# Side-chain swaps in an antibody against a DUF3263 protein

The target is a DUF3263 domain-containing protein, possibly just one domain of it. Its site is largely helical and rich in glutamate and arginine.

Target sequence: MAELTERDRAVLELEGRGWRTAGAKEQAIRQELGISATRYYQLLNALLDRAEALAHAPVLVNRLRRVRQQRREAR

Starting antibody Fv: VH: QVQLVQSGAEVKKPGASVKVSCKASGYIFTHGRLHWVRQAPGQGLEWMGRIIPHNGATKYAPRLQDRVTMTRDTSTSTVYMELSSLRSEDTAVYYCARSIFTSLHYWGQGTTVTVSS VL: DVVMTQSPLSLPVTLGQPASISCKSSQSLLDSLGDNFLNWFQQRPGQSPRRLIYEASNRASGVPDRFSGSGSGTDFTLKISRVEAEDVGVYYCMQNLQAPLTFGQGTRLEIK

Computed backbone of the complex, before any changes:
Amino acid sequence: MAELTERDRAVLELEGRGWRTAGAKEQAIRQELGISATRYYQLLNALLDRAEALAHAPVLVNRLRRVRQQRREAR
Amino acid sequence: QVQLVQSGAEVKKPGASVKVSCKASGYIFTHGRLHWVRQAPGQGLEWMGRIIPHNGATKYAPRLQDRVTMTRDTSTSTVYMELSSLRSEDTAVYYCARSIFTSLHYWGQGTTVTVSS
Amino acid sequence: DVVMTQSPLSLPVTLGQPASISCKSSQSLLDSLGDNFLNWFQQRPGQSPRRLIYEASNRASGVPDRFSGSGSGTDFTLKISRVEAEDVGVYYCMQNLQAPLTFGQGTRLEIK
């Protein structure tokens, strides 16, 4: 079982914040993680499939899994 | 420009506590993480822990977790590191550092803490 | 904890000659996306550490191109192509893959 990296934990922490606007979130992603919004969401999506991420942030991961599944079904 | 300005030097006796401050400017304080790293005289660098200023969440080095406390005050853009039950081996320069992309990008000037019996 | 081991610990170098510093980690520093979480810092006498290299091979802003980093996984190298007097100091590798963040012991570079 691979442990979550510090970047994995930072992605989950940042995602779990209450963001007022998408722009504020994207600015924080660049300043705190030094990556593009596109790269951030790639990392986040990969994290949602990992048991280690679910164990670390169960409420957040379960909510995001549900949102992802609903969007897939509505298409 | 990003600046991290630390409080002045401290001289303490064994068993006391020390609280070092690190005032951040030049960026949005709640973005990023602030770390503390210390260096004993003639020795290497030791990571002590970090705090997330957004929510105050901390992670400490296991070796120090029983004695170290990190806090922040968002109204003054300041982070604090408190080390209790001081020993002579805690004599060191204490640095704060801001991480971007988990790398320690910007460093404070350092605070010398001397613990002498 | 990830143990970082540097060699050599003391590195006397003649001005204008190359220098090479090795850093080995007790476990791989590659993440699932292939990024190496290895950094190099320089600490000049009496100064705070300064970031030289991040992600094993990327020079930080303002770092001269005579500094280069290489390696992957567990074995990493910092090279200085031609040592200058201002390069005197201690060089540290650091892993930032997992907490606690850990540093190598340091390599003291001296002109001689």

At the start, the heavy chain meets target A10, E13, Q31, E32 and L33 on helices and R17 in a loop. The light chain meets target T5, E6, R39 and L43, and both chains touch target R7. Numbering is sequential along each chain.

All structures here are model-generated, and the binding effects are predicted from them rather than measured. Each design is built on the best so far, called the reference, and compared with it.

## Heavy R33Y

Is heavy R33Y favourable or unfavourable for binding?

Favourable, by prediction, and it becomes the reference. In CDR-H1, arginine rests against target A10 and forms a salt bridge with E13. Tyrosine keeps the A10 contact and hydrogen-bonds to E13 instead. Its rigid ring may suit this helix face better while still offering the glutamate a donor.

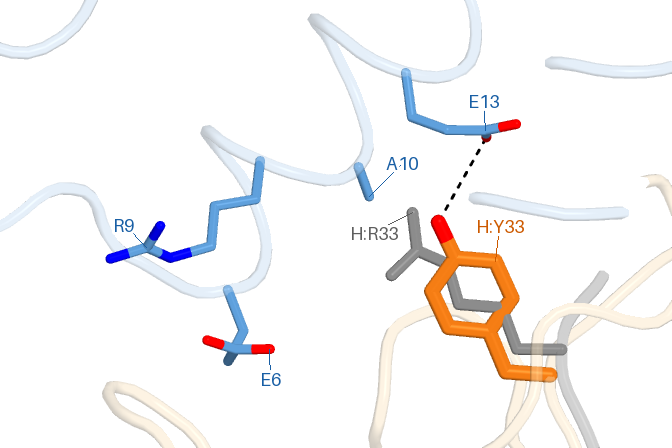
Heavy R33Y, with the old side chain in gray, the new in orange and target E6, R9, A10 and E13 in blue. Only one of the repeated predictions is pictured each time, with dashes for its possible hydrogen bonds; a bond that most other predictions lack is treated as absent in the text.

## Heavy Y33L and I100D

Could you say whether heavy Y33L with heavy I100D is a favourable change?

No, predicted binding is far worse. In the reference, heavy Y33 engages target A10 and E13, and heavy I100 in CDR-H3 lies against target E32. The new complex cannot be placed reliably. Leucine lacks tyrosine's hydroxyl and aspartate brings charge near a glutamate, so either could be responsible.

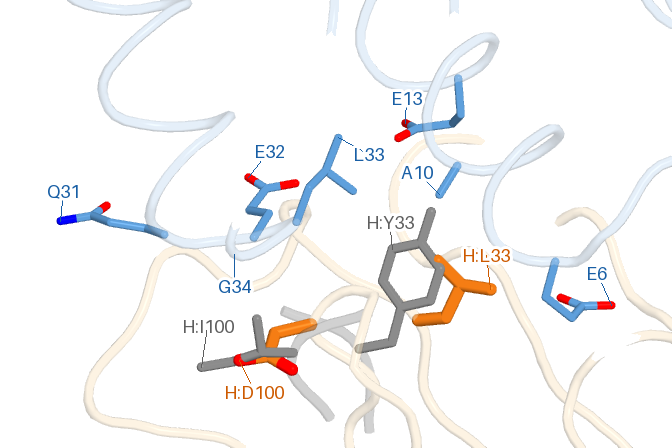
Heavy Y33L and I100D with target E6, A10, E13, Q31, E32, L33 and G34.

## Heavy F101T and light A99Y

Were the binder to carry heavy F101T and light A99Y, how would it fare?

Far worse than the reference, the prediction says. Heavy F101 in CDR-H3 leans on target L33 and shares a backbone hydrogen bond with target E32, while light A99 in CDR-L3 grazes target E6. No dependable structure emerges after the swaps. Threonine may cover too little of the leucine, or tyrosine may be too bulky.

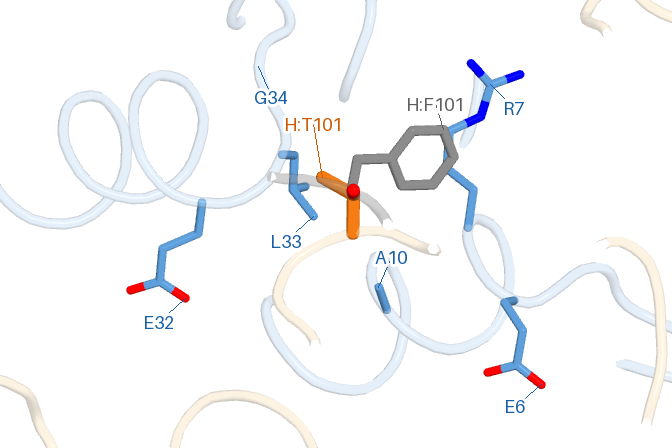
Heavy F101T with target E6, R7, A10, E32, L33 and G34.

## Heavy H31N

Good or bad for binding: heavy H31N?

Good, with a large predicted gain, so it joins heavy Y33 in the reference. This CDR-H1 histidine lies against target E32, whereas asparagine contacts target A28 and hydrogen-bonds to Q31. Elsewhere, the heavy T30 backbone bonds to target R17, heavy R98 bonds to the target Q31 backbone, and heavy F101 reaches target I35. The smaller amide probably lets the heavy loops settle closer.

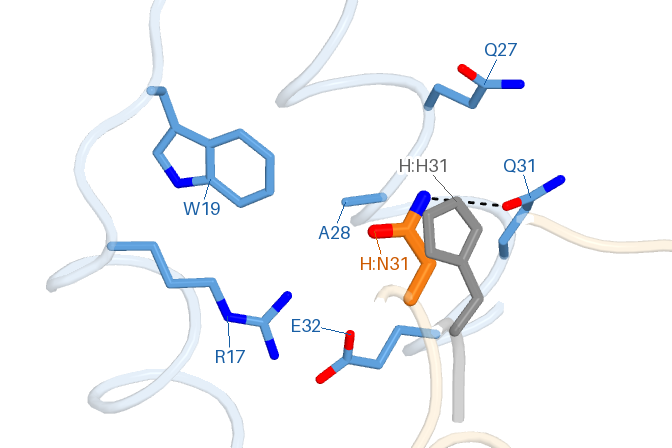
Heavy H31N with target R17, W19, Q27, A28, Q31 and E32.

## Heavy H54V

If my budget covers only swaps that improve binding, does heavy H54V qualify?

It doesn't; predicted binding falls sharply. Histidine in CDR-H2 lies against target R17, but valine only brushes R17 and E32. Heavy T30, N31 and Y33 lose contacts with target R17, A28 and A10 respectively, and extra packing by heavy I100 and F101 does not compensate. A flat ring seems to support the arginine better than a short, branched side chain.

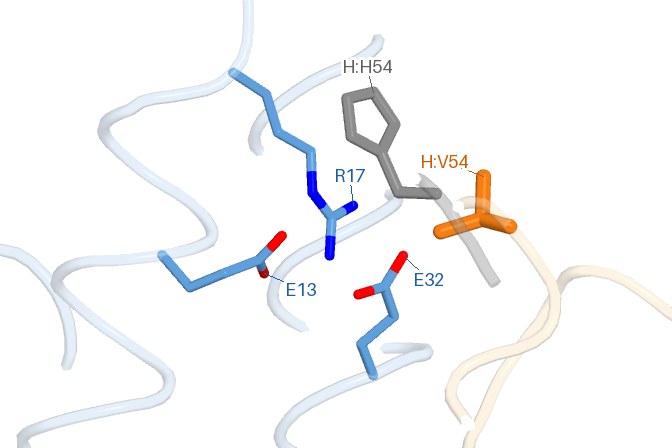
Heavy H54V with target E13, R17 and E32.

## Heavy T30H

Is heavy T30H favourable or unfavourable?

Strongly unfavourable, as modelled. This CDR-H1 threonine bonds to target R17 through its backbone, while histidine scarcely reaches it. Heavy K59 loses its salt bridge with target E6, and heavy F101 trades target R7 for G34. Since the original bond comes from the backbone, the side chain may matter by shaping the loop.

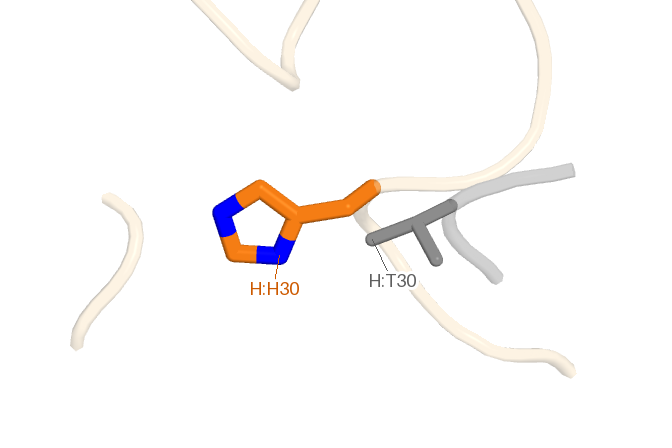
Heavy T30H, with no target residue near enough to draw.

## Light A99Y

May I ask whether light A99Y alone is favourable?

No, it is predicted to be very unfavourable. Both side chains contact target E6, but with tyrosine, heavy Y33 loses its hydrogen bond and packing with target E13, and heavy T30 loses target R17. Light L33 does gain target L43. The added bulk may tilt the antibody, disturbing the heavy chain's fit.

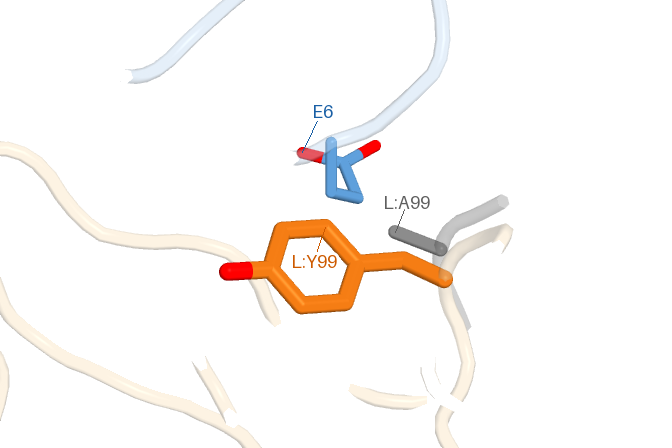
Light A99Y with target E6.

## Heavy Y33M

How would a binder carrying heavy Y33M fare against the reference?

It is expected to bind far worse. Tyrosine touches target A10, E13 and E32 and hydrogen-bonds to E13. The methionine design has no trustworthy placement, so its contacts are unknown, but this flexible side chain offers neither a ring nor a donor.

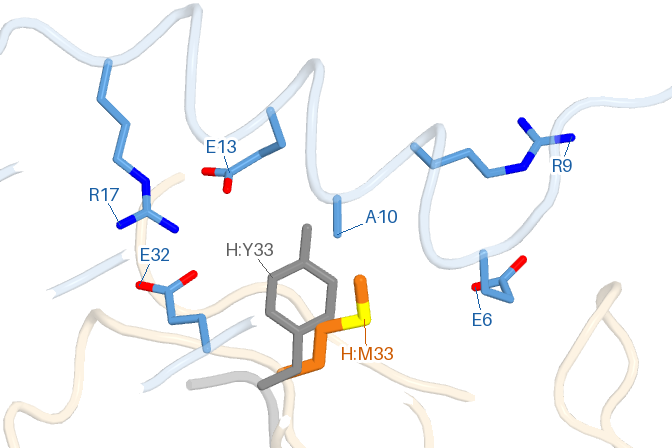
Heavy Y33M with target E6, R9, A10, E13, R17 and E32.

## Heavy N55L and light F37I

Good or bad: heavy N55L together with light F37I?

Bad, by a wide computed margin. Heavy N55 in CDR-H2 skims target E13, and light F37 in CDR-L1 rests on target R7. The new arrangement is too uncertain to read. Losing a ring beside arginine could hurt, as could placing leucine near glutamate, and the design cannot separate them.

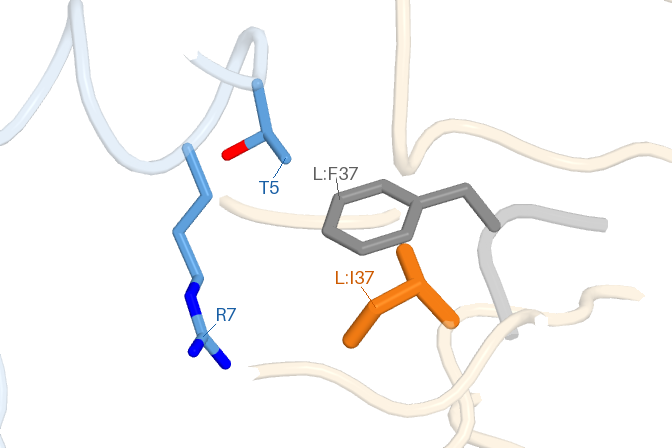
Light F37I with target T5 and R7.

## Heavy T30P

Does heavy T30P qualify as an improvement worth paying for?

It doesn't; predicted binding goes down, though less than with histidine. The backbone bond to target R17 disappears, and proline only grazes target E32. Heavy Y33 stops packing against target A10 and E13, and heavy F101 leaves target I35. Both replacements lose the R17 bond, again suggesting altered loop shape.

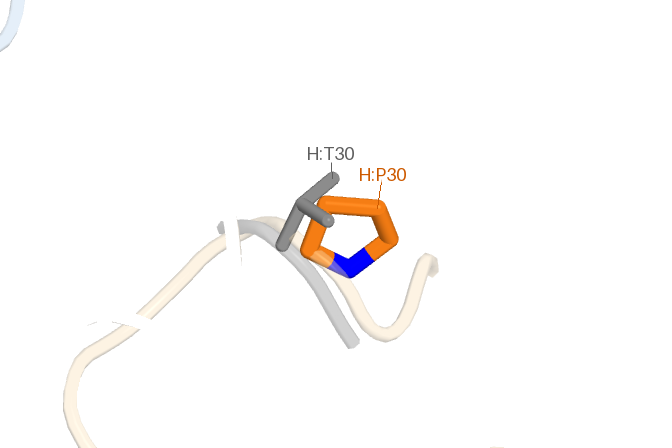
Heavy T30P, with no target residue within drawing range.

## Heavy Y33F and light D31P

Is heavy Y33F with light D31P favourable or unfavourable?

Unfavourable, with a large predicted loss. Phenylalanine lacks the hydroxyl that bonds to target E13, and proline removes the CDR-L1 carboxylate that pairs with target R7. The modelled complex is unreliable, and either missing interaction, or proline's backbone constraint, might explain the result.

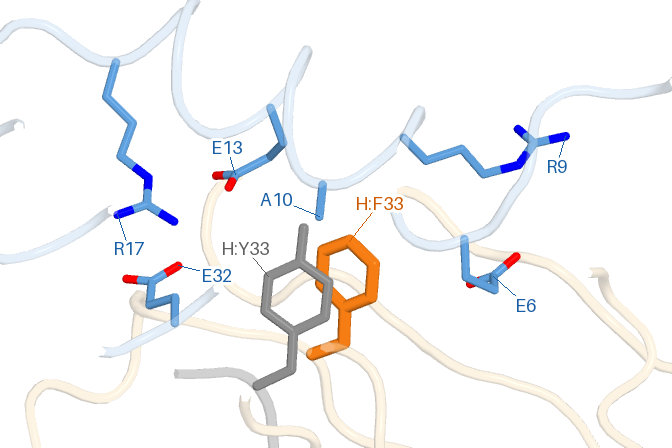
Heavy Y33F with target E6, R9, A10, E13, R17 and E32.

## Heavy I100D and light L97Y

Could you tell me whether heavy I100D with light L97Y is favourable?

Yes, predicted binding improves, and both swaps enter the reference. Heavy I100 rests on target L33, whereas aspartate only skims target Q31 and E32. In CDR-L3, light Y97 keeps leucine's packing against target T5 and its backbone bond with E6.

Nearby, heavy F101 trades target R7 for G34, heavy T102 picks up R7, and light L33 reaches target L43, while light Q98 loses its bond to the target L4 backbone. This repacking may explain the gain, but neither swap can take sole credit. Aspartate's acceptance here does suggest that heavy Y33L drove the earlier paired loss.

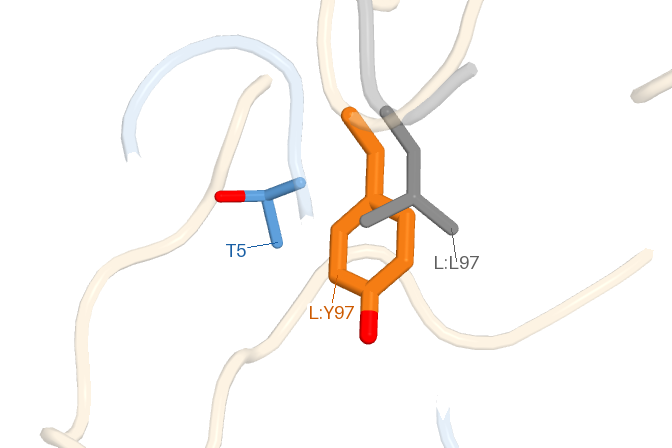
Light L97Y with target T5.

## Heavy Y33V

Were the binder to carry heavy Y33V, how would it compare?

Far worse, as computed. Valine touches target E32 but gives up tyrosine's contacts with A10 and E13, and heavy T30 loses target R17. Heavy N55 now hydrogen-bonds to target E13 without rescuing the design, which suggests that tyrosine's reach and packing matter too.

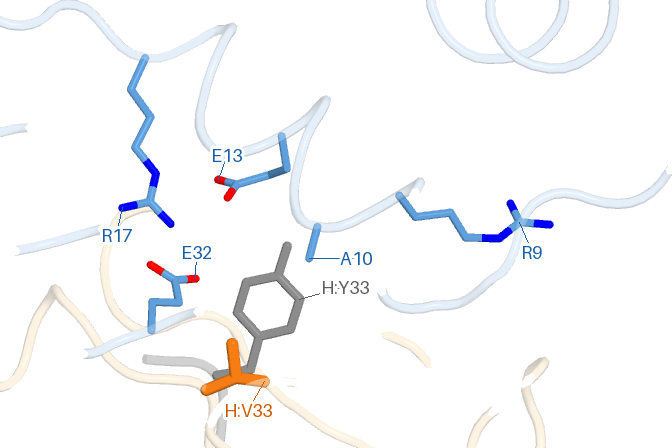
Heavy Y33V with target R9, A10, E13, R17 and E32.

## Light Y97K

Good or bad for binding: light Y97K?

Neither, by prediction, so the reference stays. Lysine preserves the contact with target T5 and the backbone bond with E6. Light Q98 regains target L4, while heavy T102 and light E55 lose target R7. Lysine's long hydrocarbon stem may stand in for the ring.

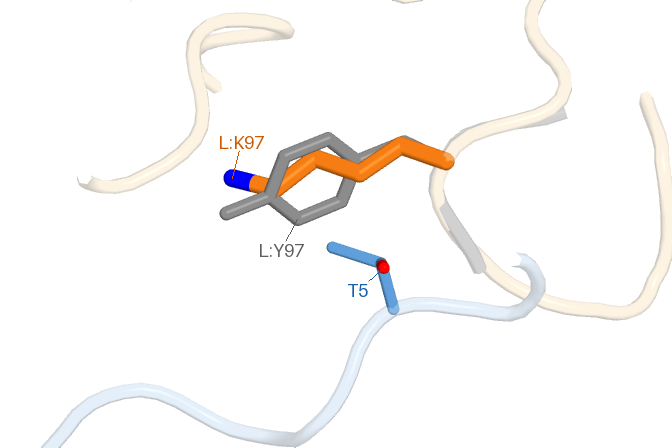
Light Y97K with target T5.

## Light Y97F

On a budget reserved for better binders, does light Y97F qualify?

It doesn't; predicted binding is about flat, and tyrosine stays. Phenylalanine makes the same contacts with target T5 and E6, although heavy F101 loses its backbone bond with target E32. The hydroxyl appears dispensable here.

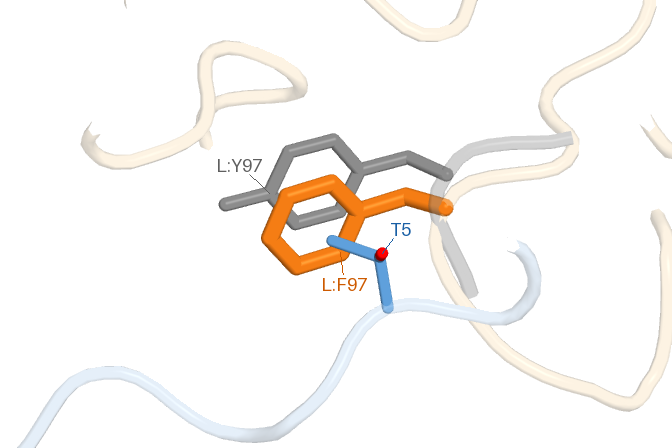
Light Y97F with target T5.

## Heavy I52T and D100S

Are heavy I52T and D100S together favourable or unfavourable?

Strongly unfavourable, according to the prediction. Threonine in CDR-H2 still contacts target E13, and serine grazes target Q31 and E32 as aspartate does, so local contacts do not explain the drop. Elsewhere, heavy T30 and Y33 lose their hydrogen bonds to target R17 and E13, and heavy R50 replaces heavy K59 in pairing with target E6. Either swap might shift the loops.

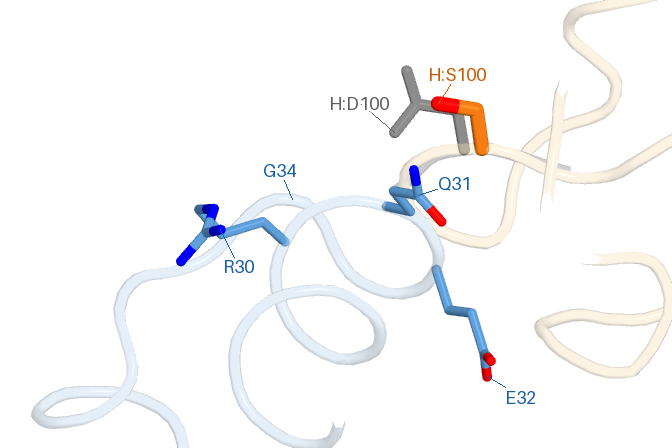
Heavy D100S with target R30, Q31, E32 and G34.

## Heavy H31N, R33Y and I100D with light L97Y

Which design comes out best?

The one carrying these four swaps, which has a confidently modelled interface and is predicted to bind far better than the start.

Final sequence: VH: QVQLVQSGAEVKKPGASVKVSCKASGYIFTNGYLHWVRQAPGQGLEWMGRIIPHNGATKYAPRLQDRVTMTRDTSTSTVYMELSSLRSEDTAVYYCARSDFTSLHYWGQGTTVTVSS VL: DVVMTQSPLSLPVTLGQPASISCKSSQSLLDSLGDNFLNWFQQRPGQSPRRLIYEASNRASGVPDRFSGSGSGTDFTLKISRVEAEDVGVYYCMQNYQAPLTFGQGTRLEIK

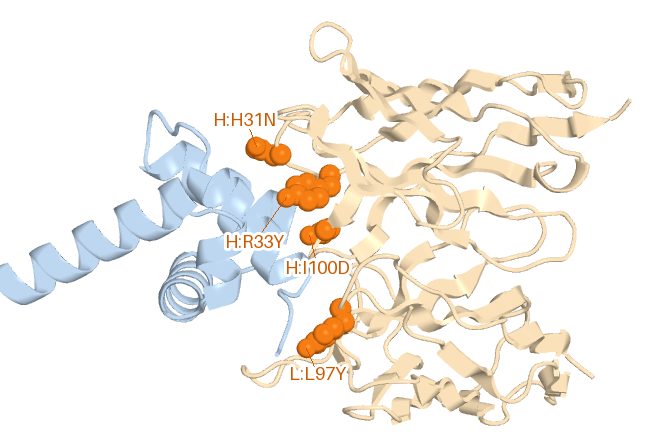
The whole final complex, with the target pale blue, the binder pale orange and side chains that differ from the start as orange spheres.

What does this target want from a binder?

On the heavy chain, the predictions favour a small amide at 31 for target Q31, and tyrosine at 33 to cover target A10 and bond to E13. They also favour keeping heavy T30 and H54 beside target R17. Heavy I52 and F101 supply nonpolar packing against target E13 and L33, though neither is tested alone.

On the light chain, the favoured design surrounds target R7 with acidic D31, D35 and E55 and aromatic F37, and D35 also pairs with target R39. Their individual contributions are not isolated. Light 97 bonds through its backbone and accepts tyrosine, phenylalanine or lysine about equally, while light 99 appears to need a small residue.

The predictions argue against aliphatic side chains at heavy 33, histidine or proline at heavy 30, valine at heavy 54 and a bulky ring at light 99. They generally favour swaps that preserve the heavy chain's hydrogen bonds to target E13, R17 and Q31.